# Fitting a nanobody to an ArsR family regulator

This site on an ArsR family transcriptional regulator posed a mixed chemical problem. A binder had to cover leucine and proline side chains while also satisfying a polar loop and the backbone of a neighboring strand, with charged residues close by.

Target sequence: MGRMTAVLPHPERDEIRIEAVLHALADPVRLRIVRELAQSEEGMSCGVQLDLGISPSTLTHHVRTLREAGVVRVQPRGTSRISSLRRDDLDALYPGLLDGILAAPR

Starting nanobody (VHH): EVQLVESGGGLVQPGGSLRLSCAASGFTFKNYYDSWVRQAPGKGLEWIGRIYSDGTTNYNPSLQSLVTISRDNSKNTLYLQMNSLRAEDTATYYCARFVLERGHLIDYWGQGTTVTVSS

Predicted starting complex, target first:
């Protein structure tokens, strides 16, 4: 895991493209990651194990796809990483988009 | 502070066996599972398997006959037993744990332990 680098590229707000965002979200696992992140933003609970039924390497690839599209920000911290939604950027660029996706019944 | 620390790597001859350890500390969460992952030089990450706090295991089917994952809850440690090692098993081996907390997905990884199956 030493190549899960301390510095990861992210698009700046003005480099985010809608087609990249939509492509990154067009996957059941990536949608679930985004939904879980959004739901946990309202949570007051201690940490909860995230069990997506996928391998860590598969999760890393999905998170990378979301990062490169500008949907999540990934911050390295030692040998660990912290991923979160780029909600402020997405809401500024595409008002209502993220909330609409999260409200979708399927 | 939260840590995962792998140990037990080293040089081993083909056909040999090795047991790796991952000591977990600083976690305040209940109900967890941990994964073993490896990365051969110049290759991508390869999932080995996972073990839940209750001892339930799931394995990468391609490695299932070669590895056994176990845990010792009294030592907060998990183990990876590897048998019949070959040169292709040369890799850095990591343990990992994923936690979701207040809008953050945190993937904790150890620094890894290197296994070299002799040339």
């Amino acid at each position: 895991m030493g190549r899960m680098t301390a510095v990861l590229p992210h698009p700046e707000r003005d480099e985010i493209r809608i087609e990249a965002v939509l492509h990154a979200l067009a996957d059941p696992v990536r949608l679930r990651i985004v939904r879980e992140l959004a739901q946990s933003e309202e949570g007051m609970s201690c940490g909860v194990q995230l069990d997506l039924g996928i391998s860590p390497s598969t999760l890393t690839h999905h998170v990378r796809t979301l990062r490169e599209a500008g949907v999540v920000r990934v911050q390295p911290r030692g040998t660990s990483r912290i991923s979160s939604l780029r909600r402020d950027d997405l809401d500024a660029l595409y008002p209502g988009l993220l909330d609409g996706i999260l409200a979708a019944p399927r | 502070e939260v840590q995962l620390v792998e140990s037990g790597g080293g040089l081993v001859q083909p056909g040999g066996s090795l047991r790796l350890s991952c000591a977990a500390s600083g976690f305040t969460f209940k109900n967890y599972y941990d994964s073993w992952v490896r990365q051969a030089p110049g290759k991508g990450l390869e999932w080995i398997g996972r073990i839940y706090s209750d001892g339930t295991t799931n394995y990468n089917p391609s490695l299932q006959s070669l590895v056994t994952i176990s845990r010792d809850n009294s030592k907060n440690t998990l183990y990876l037993q590897m048998n019949s090692l070959r040169a292709e098993d040369t890799a850095t081996y990591y343990c990992a744990r994923f936690v979701l907390e207040r809008g953050h997905l945190i993937d904790y990884w150890g620094q890894g332990t290197t296994v070299t199956v002799s040339s």

All structures and changes in binding were computed, and none was confirmed by measurement. Numbering runs sequentially along each chain and follows no antibody scheme.

In the starting model, the binder's CDR3 loop paired with the target backbone at Arg81 and Ser83, CDR1 and CDR2 met target Gln49 to Asp51, and framework residues gathered around target Pro56. Each step made substitutions in the best binder so far, called the template.

## 1. Gly103→Phe and Asp107→Tyr

Within the binder, Gly103→Phe and Asp107→Tyr greatly decreased predicted affinity. In CDR3, Gly103 had hydrogen-bonded to target Ser40, and Asp107 had held target Arg81 through a salt bridge and a backbone hydrogen bond. The variant could not be placed reliably. Either ring may have crowded the loop, and neither was kept.

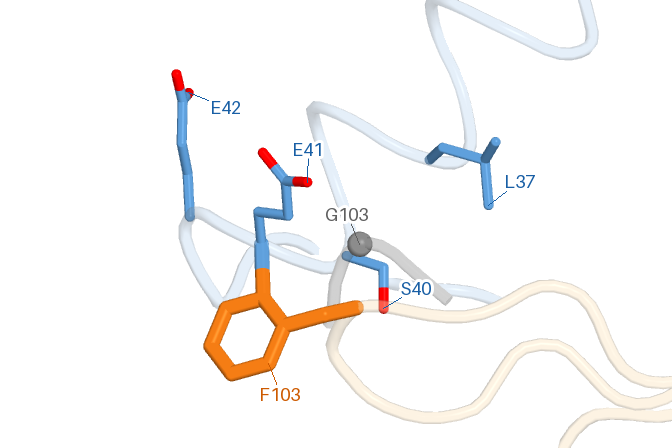
Gly103→Phe near target Leu37, Ser40 and Glu41, with the old residue gray, the new one orange and the target blue. These views use one predicted model apiece and draw its polar contacts as dashes; a bond that most other predictions lack is treated as absent in the text.

## 2. Phe98→Ile

With Phe98→Ile in place, predicted binding rose. This CDR3 residue kept its contact with target Leu59 but lost packing against Pro56 and a backbone hydrogen bond to Gln49. Binder Ala96 now met target Pro56, while binder Trp47 left it. The smaller, branched side chain may have let the surfaces settle together, and the variant became the template.

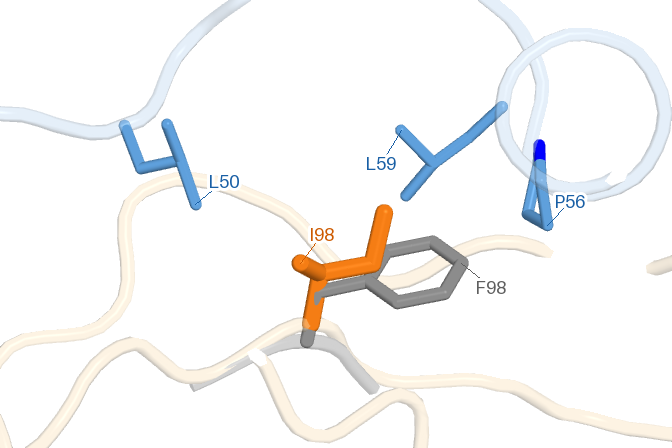
Phe98→Ile beside target Leu50, Pro56 and Leu59.

## 3. Asp107→Glu

The Asp107→Glu variant was predicted to bind about as well as the template, in which aspartate formed salt bridges with target Arg3 and Arg81. Glutamate exchanged these for packing against target Leu59 and a hydrogen bond to Thr60, preserving the backbone bond to Arg81. The trade appeared even, and Asp107 stayed.

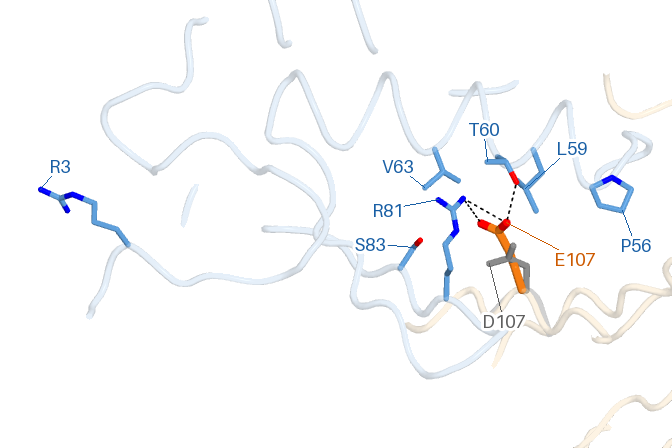
Asp107→Glu among target Arg3, Leu59, Thr60 and Arg81.

## 4. Arg102→Leu and Leu105→Arg

With Arg102→Leu and Leu105→Arg installed, the nanobody was predicted to be a far inferior binder. In CDR3, Arg102 had only grazed target Ser40 and Glu41, whereas Leu105 had rested against target Leu59 and paired with the Ser83 backbone. No dependable complex emerged. Putting a charge into a nonpolar contact seemed the likelier cause, and both substitutions were dropped.

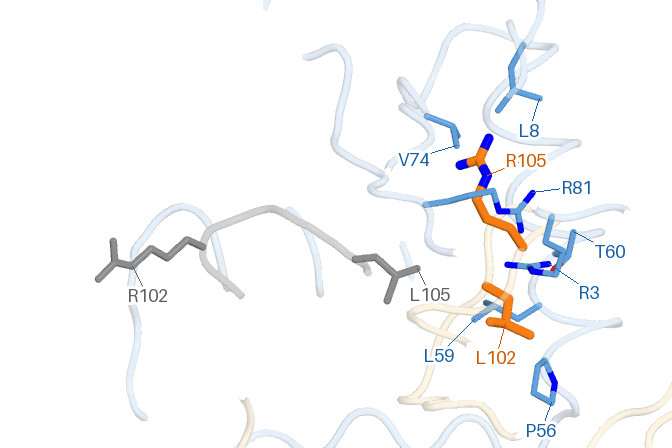
Arg102→Leu and Leu105→Arg laid onto the template's pose, with target Pro56, Leu59 and Arg81.

## 5. Arg50→Ser

The Arg50→Ser variant was computed to bind about as strongly as the template. The CDR2 arginine had touched target Gly53 and hydrogen-bonded to its backbone, while serine only brushed target Pro56. Binder Tyr52 lost its hydrogen bond to target Asp51, and binder Asp54 reached target Gln49. Arginine seemed dispensable here, but the template retained it.

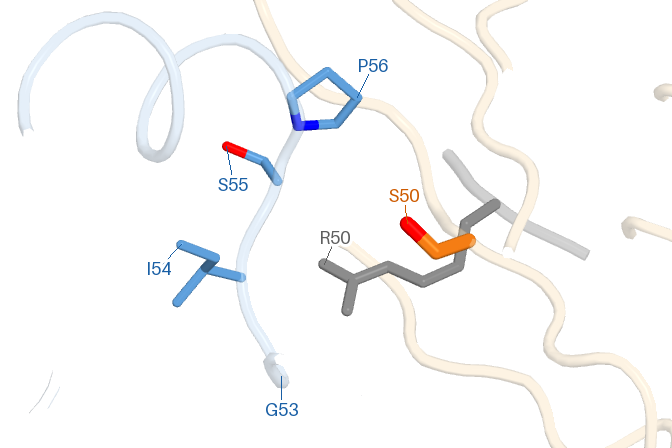
Arg50→Ser beside target Gly53 through Pro56.

## 6. Tyr32→Trp and Asp107→Pro

Together, Tyr32→Trp and Asp107→Pro sharply decreased predicted affinity and were discarded. Tyr32, in CDR1, had leaned on target Gln49, and Asp107 had paired with the target Arg81 backbone. The variant's placement was uncertain. Proline lacks an amide hydrogen and could have disrupted that pairing, although the bulkier tryptophan may also have contributed.

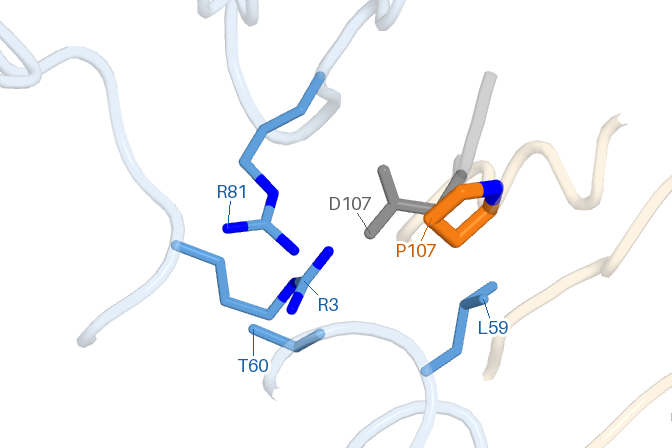
Asp107→Pro laid onto the template's pose, near target Arg3, Leu59, Thr60 and Arg81.

## 7. Tyr52→Leu and Asp107→Thr

With Tyr52→Leu and Asp107→Thr in place, modelled binding rose, and both entered the template. In CDR2, leucine gave up tyrosine's hydrogen bond to target Asp51 but packed against both Asp51 and Gln49. Binder Arg50 gained a salt bridge to target Asp51, and binder Ser53 a backbone hydrogen bond to target Gln49.

Thr107 made only glancing contacts, losing aspartate's salt bridges and backbone bond, and binder Trp109 lost its bond to target Thr79. The CDR2 rearrangement may have outweighed these losses, but neither substitution was tested alone.

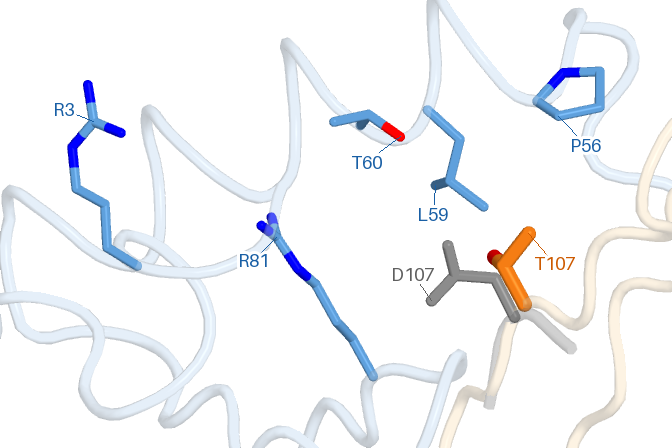
Asp107→Thr among target Arg3, Pro56, Leu59 and Arg81.

## 8. Ile98→Tyr and His104→Val

The variant carrying Ile98→Tyr and His104→Val was predicted to bind far worse and was set aside. In CDR3, Ile98 had covered target Pro56 and Leu59, and His104 had lain against target Ile82. No trustworthy pose was found. A poor fit for a ring at 98 would agree with step 2, though losing histidine could also have mattered.

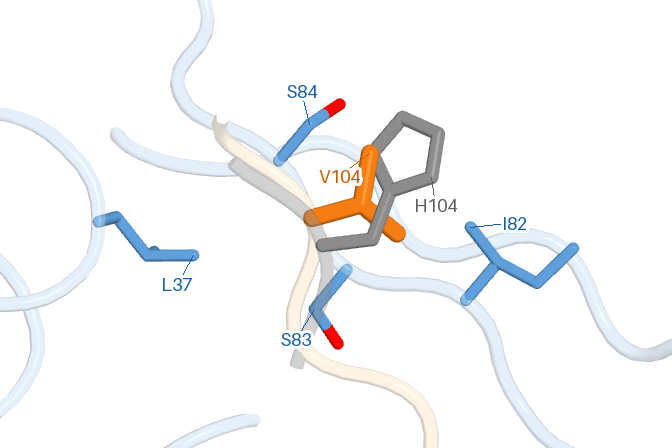
His104→Val near target Leu37, Ile82, Ser83 and Ser84.

## 9. Asn31→Glu and Leu100→Gln

With Asn31→Glu and Leu100→Gln installed, the design was expected to be a much poorer binder. Asn31, in CDR1, had hydrogen-bonded to the target Leu50 backbone. Leu100, in CDR3, had nestled among target Glu36, Leu37, Ser40 and Leu50. The new contacts could not be established, but glutamate cannot donate asparagine's hydrogen bond, and glutamine may have been too polar for leucine's niche. Neither was kept.

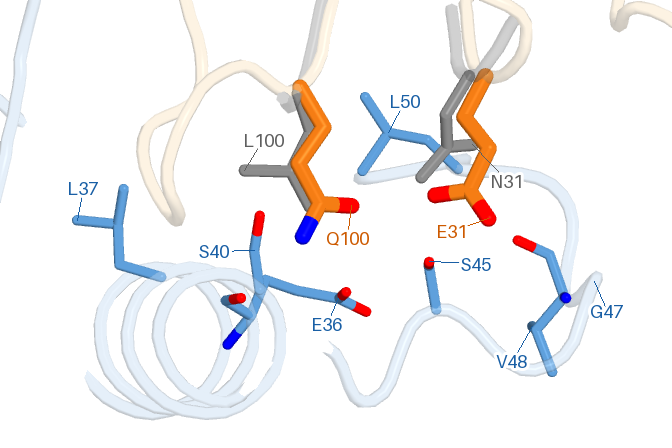
Asn31→Glu and Leu100→Gln laid onto the template's pose, with target Glu36, Leu37, Ser40 and Leu50.

## 10. Glu101→Asn

In the calculation, the Glu101→Asn variant bound about as strongly as the template. Both residues merely skimmed target Ser40, which suggested that the charge at this CDR3 position contributed little. Glu101 remained.

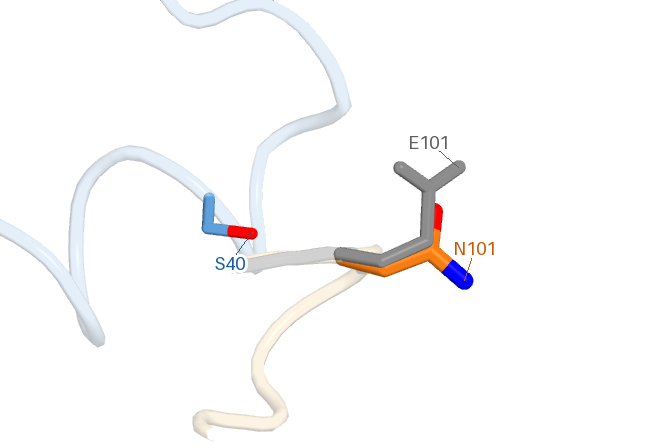
Glu101→Asn beside target Ser40.

## 11. Leu105→Glu

The Leu105→Glu substitution greatly decreased predicted affinity and was rejected. Leucine had packed against target Leu52 and Leu59, and the variant had no convincing placement. A carboxylate there would have to shed water without gaining a polar partner, a penalty that could also explain the arginine result in step 4.

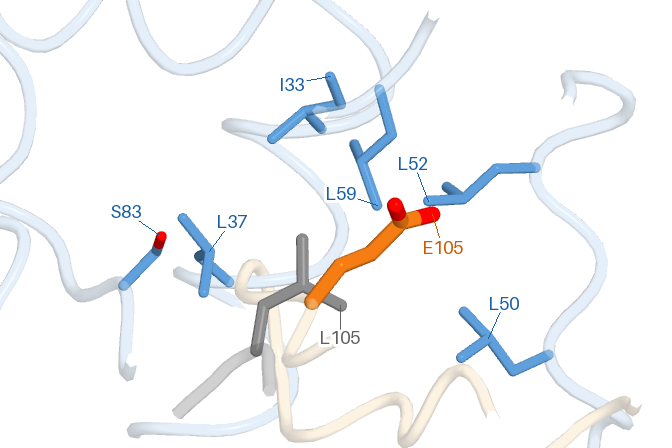
Leu105→Glu laid onto the template's pose, among target Leu37, Leu50, Leu52 and Leu59.

## 12. Tyr32→Val and Glu101→Thr

With Tyr32→Val and Glu101→Thr in place, predicted binding fell, so the template stood. Val32 lost tyrosine's backbone hydrogen bond to target Gln49 and found no stable contact, while Thr101 still only skimmed target Ser40. Binder Asn31, Tyr33 and Ser53 also lost interactions with the target loop. New backbone bonds from binder Thr107 and Trp109 to target Arg81 and Thr79 apparently did not compensate.

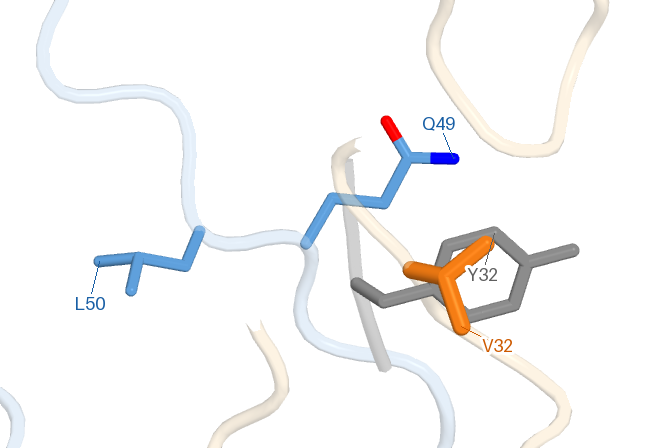
Tyr32→Val beside target Gln49 and Leu50.

## 13. Tyr32→Val

The variant with Tyr32→Val alone was predicted to bind far worse and was not kept. Valine again lost the bond to target Gln49 and only grazed Leu50. Binder Asn31 lost its hydrogen bond to target Leu50, and binder Tyr33 left target Leu52. Tyrosine may therefore have held CDR1 in shape, since a side chain can position backbone contacts. The contacts did not explain why the loss was milder alongside Thr101.

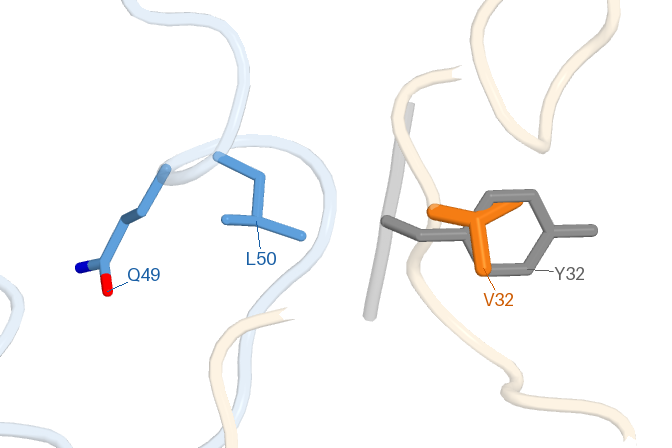
Tyr32→Val with target Gln49 and Leu50.

## 14. Gly103→Lys

With Gly103→Lys installed, the nanobody was modelled as an inferior binder. Lysine preserved the backbone hydrogen bond to target Ser40 and added contact with Glu41, but binder Leu100 lost its packing against target Leu37. A side chain here may have shifted the loop, as phenylalanine might have in step 1. Glycine stayed.

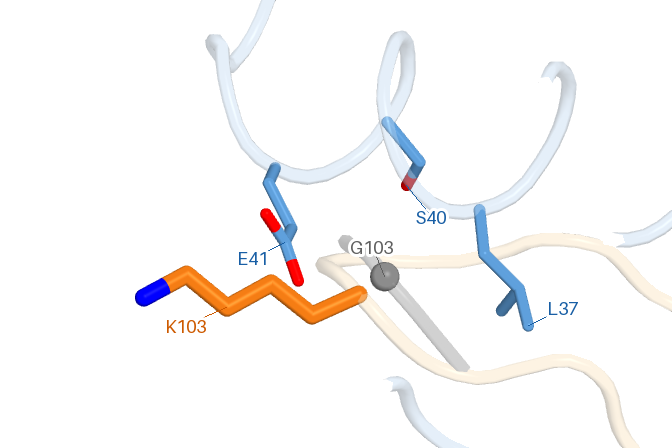
Gly103→Lys near target Leu37, Ser40 and Glu41.

## 15. Leu100→Tyr

The Leu100→Tyr variant was computed to bind much less strongly than the template and was dropped. Tyrosine still touched target Glu36, Leu37 and Leu50, though no longer Ser40. Binder Asn31, Tyr32 and Tyr33 each lost an interaction with the target loop, even as backbone bonds formed to target Thr79 and Arg81. The ring apparently fitted at the expense of CDR1.

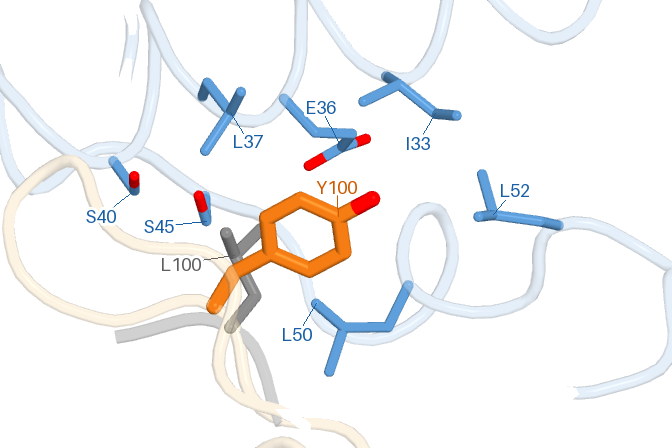
Leu100→Tyr among target Glu36, Leu37, Ser40 and Leu50.

## 16. Arg102→Ser and Thr107→Leu

Within the binder, Arg102→Ser and Thr107→Leu increased predicted affinity, and both were carried forward. Serine kept arginine's backbone hydrogen bond to target Ser40. Where threonine had scarcely engaged, Leu107 packed against target Pro56 and paired with the Arg81 backbone. Binder Trp109 gained a backbone bond to target Thr79, although binder Ile98 left target Pro56. The contacts changed more at 107, but the gain could be assigned only to the pair.

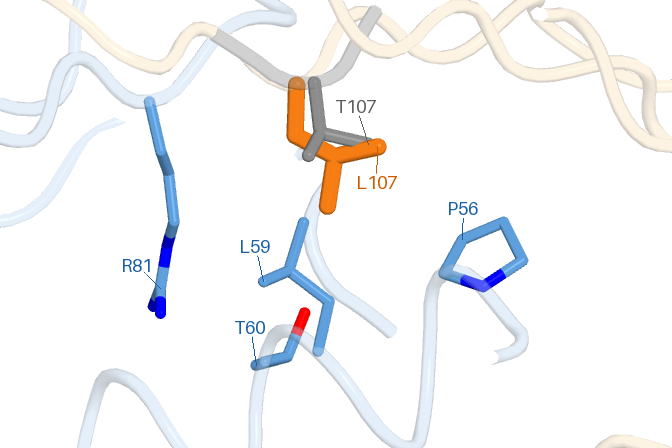
Thr107→Leu among target Pro56, Leu59, Thr60 and Arg81.

## 17. Leu52→Tyr and Leu107→Glu

With Leu52→Tyr and Leu107→Glu in the binder, predicted binding fell steeply. Tyrosine regained its hydrogen bond to target Asp51. Glutamate traded packing against target Pro56 for a hydrogen bond to Thr60 and a salt bridge to Arg81. Meanwhile binder Asn31, Tyr32 and Tyr33 lost contacts. The added polar bonds apparently could not repay the lost packing and the disturbance to CDR1, so both leucines stayed.

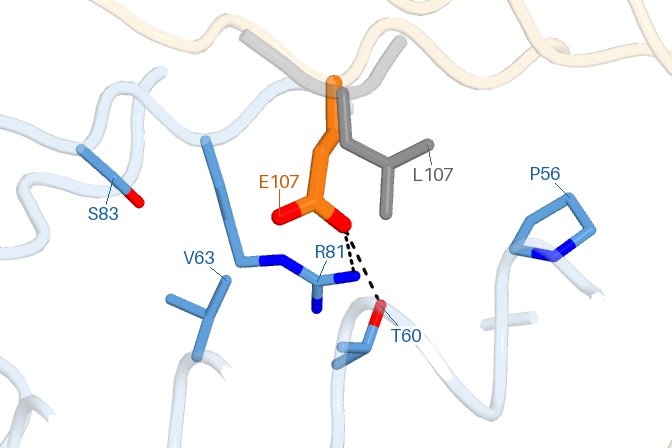
Leu107→Glu near target Pro56, Thr60 and Arg81.

## 18. Ser35→Arg

The Ser35→Arg variant was predicted to bind far worse and was discarded. The small CDR1 serine had sat against target Pro56, which other binder residues also surrounded. No reliable arrangement emerged for the variant, plausibly because a long, charged side chain had no room there.

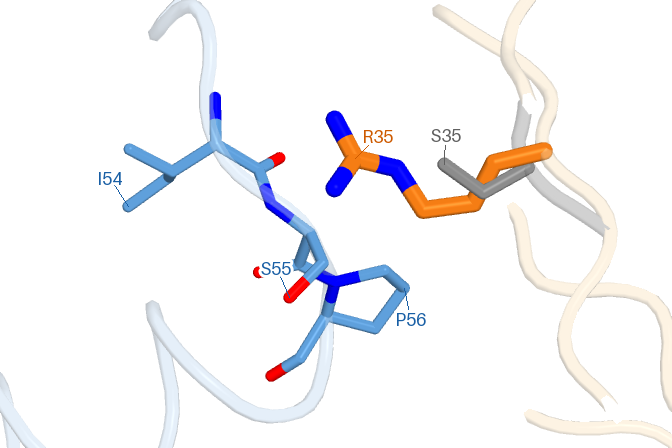
Ser35→Arg laid onto the template's pose, beside target Ile54, Ser55 and Pro56.

## 19. Leu105→Tyr

With Leu105→Tyr installed, the design was predicted to be a far inferior binder. Tyrosine kept the backbone bond to target Ser83 but left target Leu52 and Leu59 for Ile33, Glu36, Leu37 and Leu50, hydrogen-bonding to Glu36. Binder Tyr32 and Tyr33 lost contacts as well. The ring seemed too large for leucine's place, and Leu105 was retained.

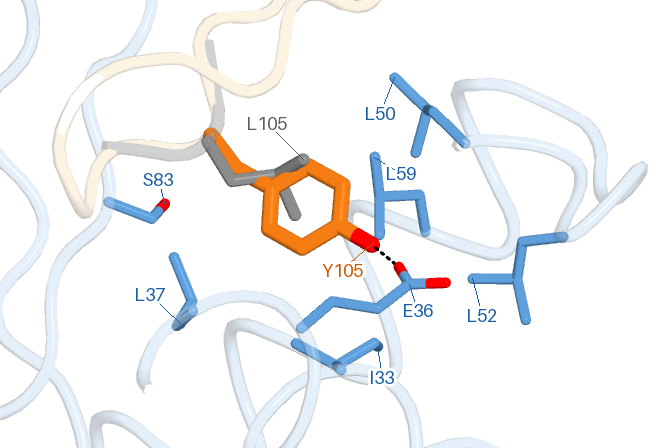
Leu105→Tyr among target Ile33, Glu36, Leu37, Leu52 and Leu59.

## The resulting design

The best design came from step 16 and was predicted to bind far better than the start. It carried Tyr52→Leu, Phe98→Ile, Arg102→Ser and Asp107→Leu.

Final sequence: EVQLVESGGGLVQPGGSLRLSCAASGFTFKNYYDSWVRQAPGKGLEWIGRILSDGTTNYNPSLQSLVTISRDNSKNTLYLQMNSLRAEDTATYYCARIVLESGHLILYWGQGTTVTVSS

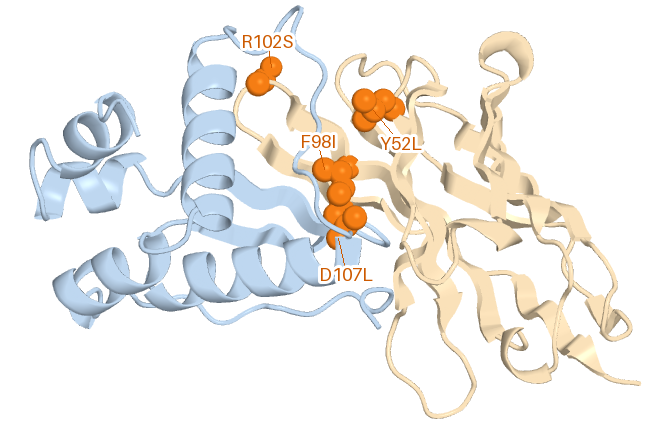
The whole final complex, with the target pale blue, the binder pale orange and side chains that differ from the start as orange spheres.

## What this target wanted from a binder

The predictions favored aliphatic side chains along CDR3: Ile98 against target Leu59, Leu100 against target Leu37 and Leu50, Leu105 against target Leu52 and Leu59, and Leu107 against target Pro56. Backbone hydrogen bonds from binder positions 105, 107 and 109 aligned the chain with target Ser83, Arg81 and Thr79. Small residues suited binder positions 35 and 103, whereas 101 tolerated asparagine and 102 accepted serine.

At the target loop from Gln49 to Ile54, the predictions favored preserving binder Asn31, Tyr32 and Tyr33, with binder Leu52 and Arg50 meeting target Asp51. Support for the binder's leucines at 52 and 107 came only from paired substitutions.

The changes to avoid were charge at binder position 105, aromatic rings at 98, 100 or 105, long side chains at 35 or 103, and valine at 32. Extra hydrogen bonds or salt bridges did not improve predicted binding when they came with a loss of CDR1 contacts.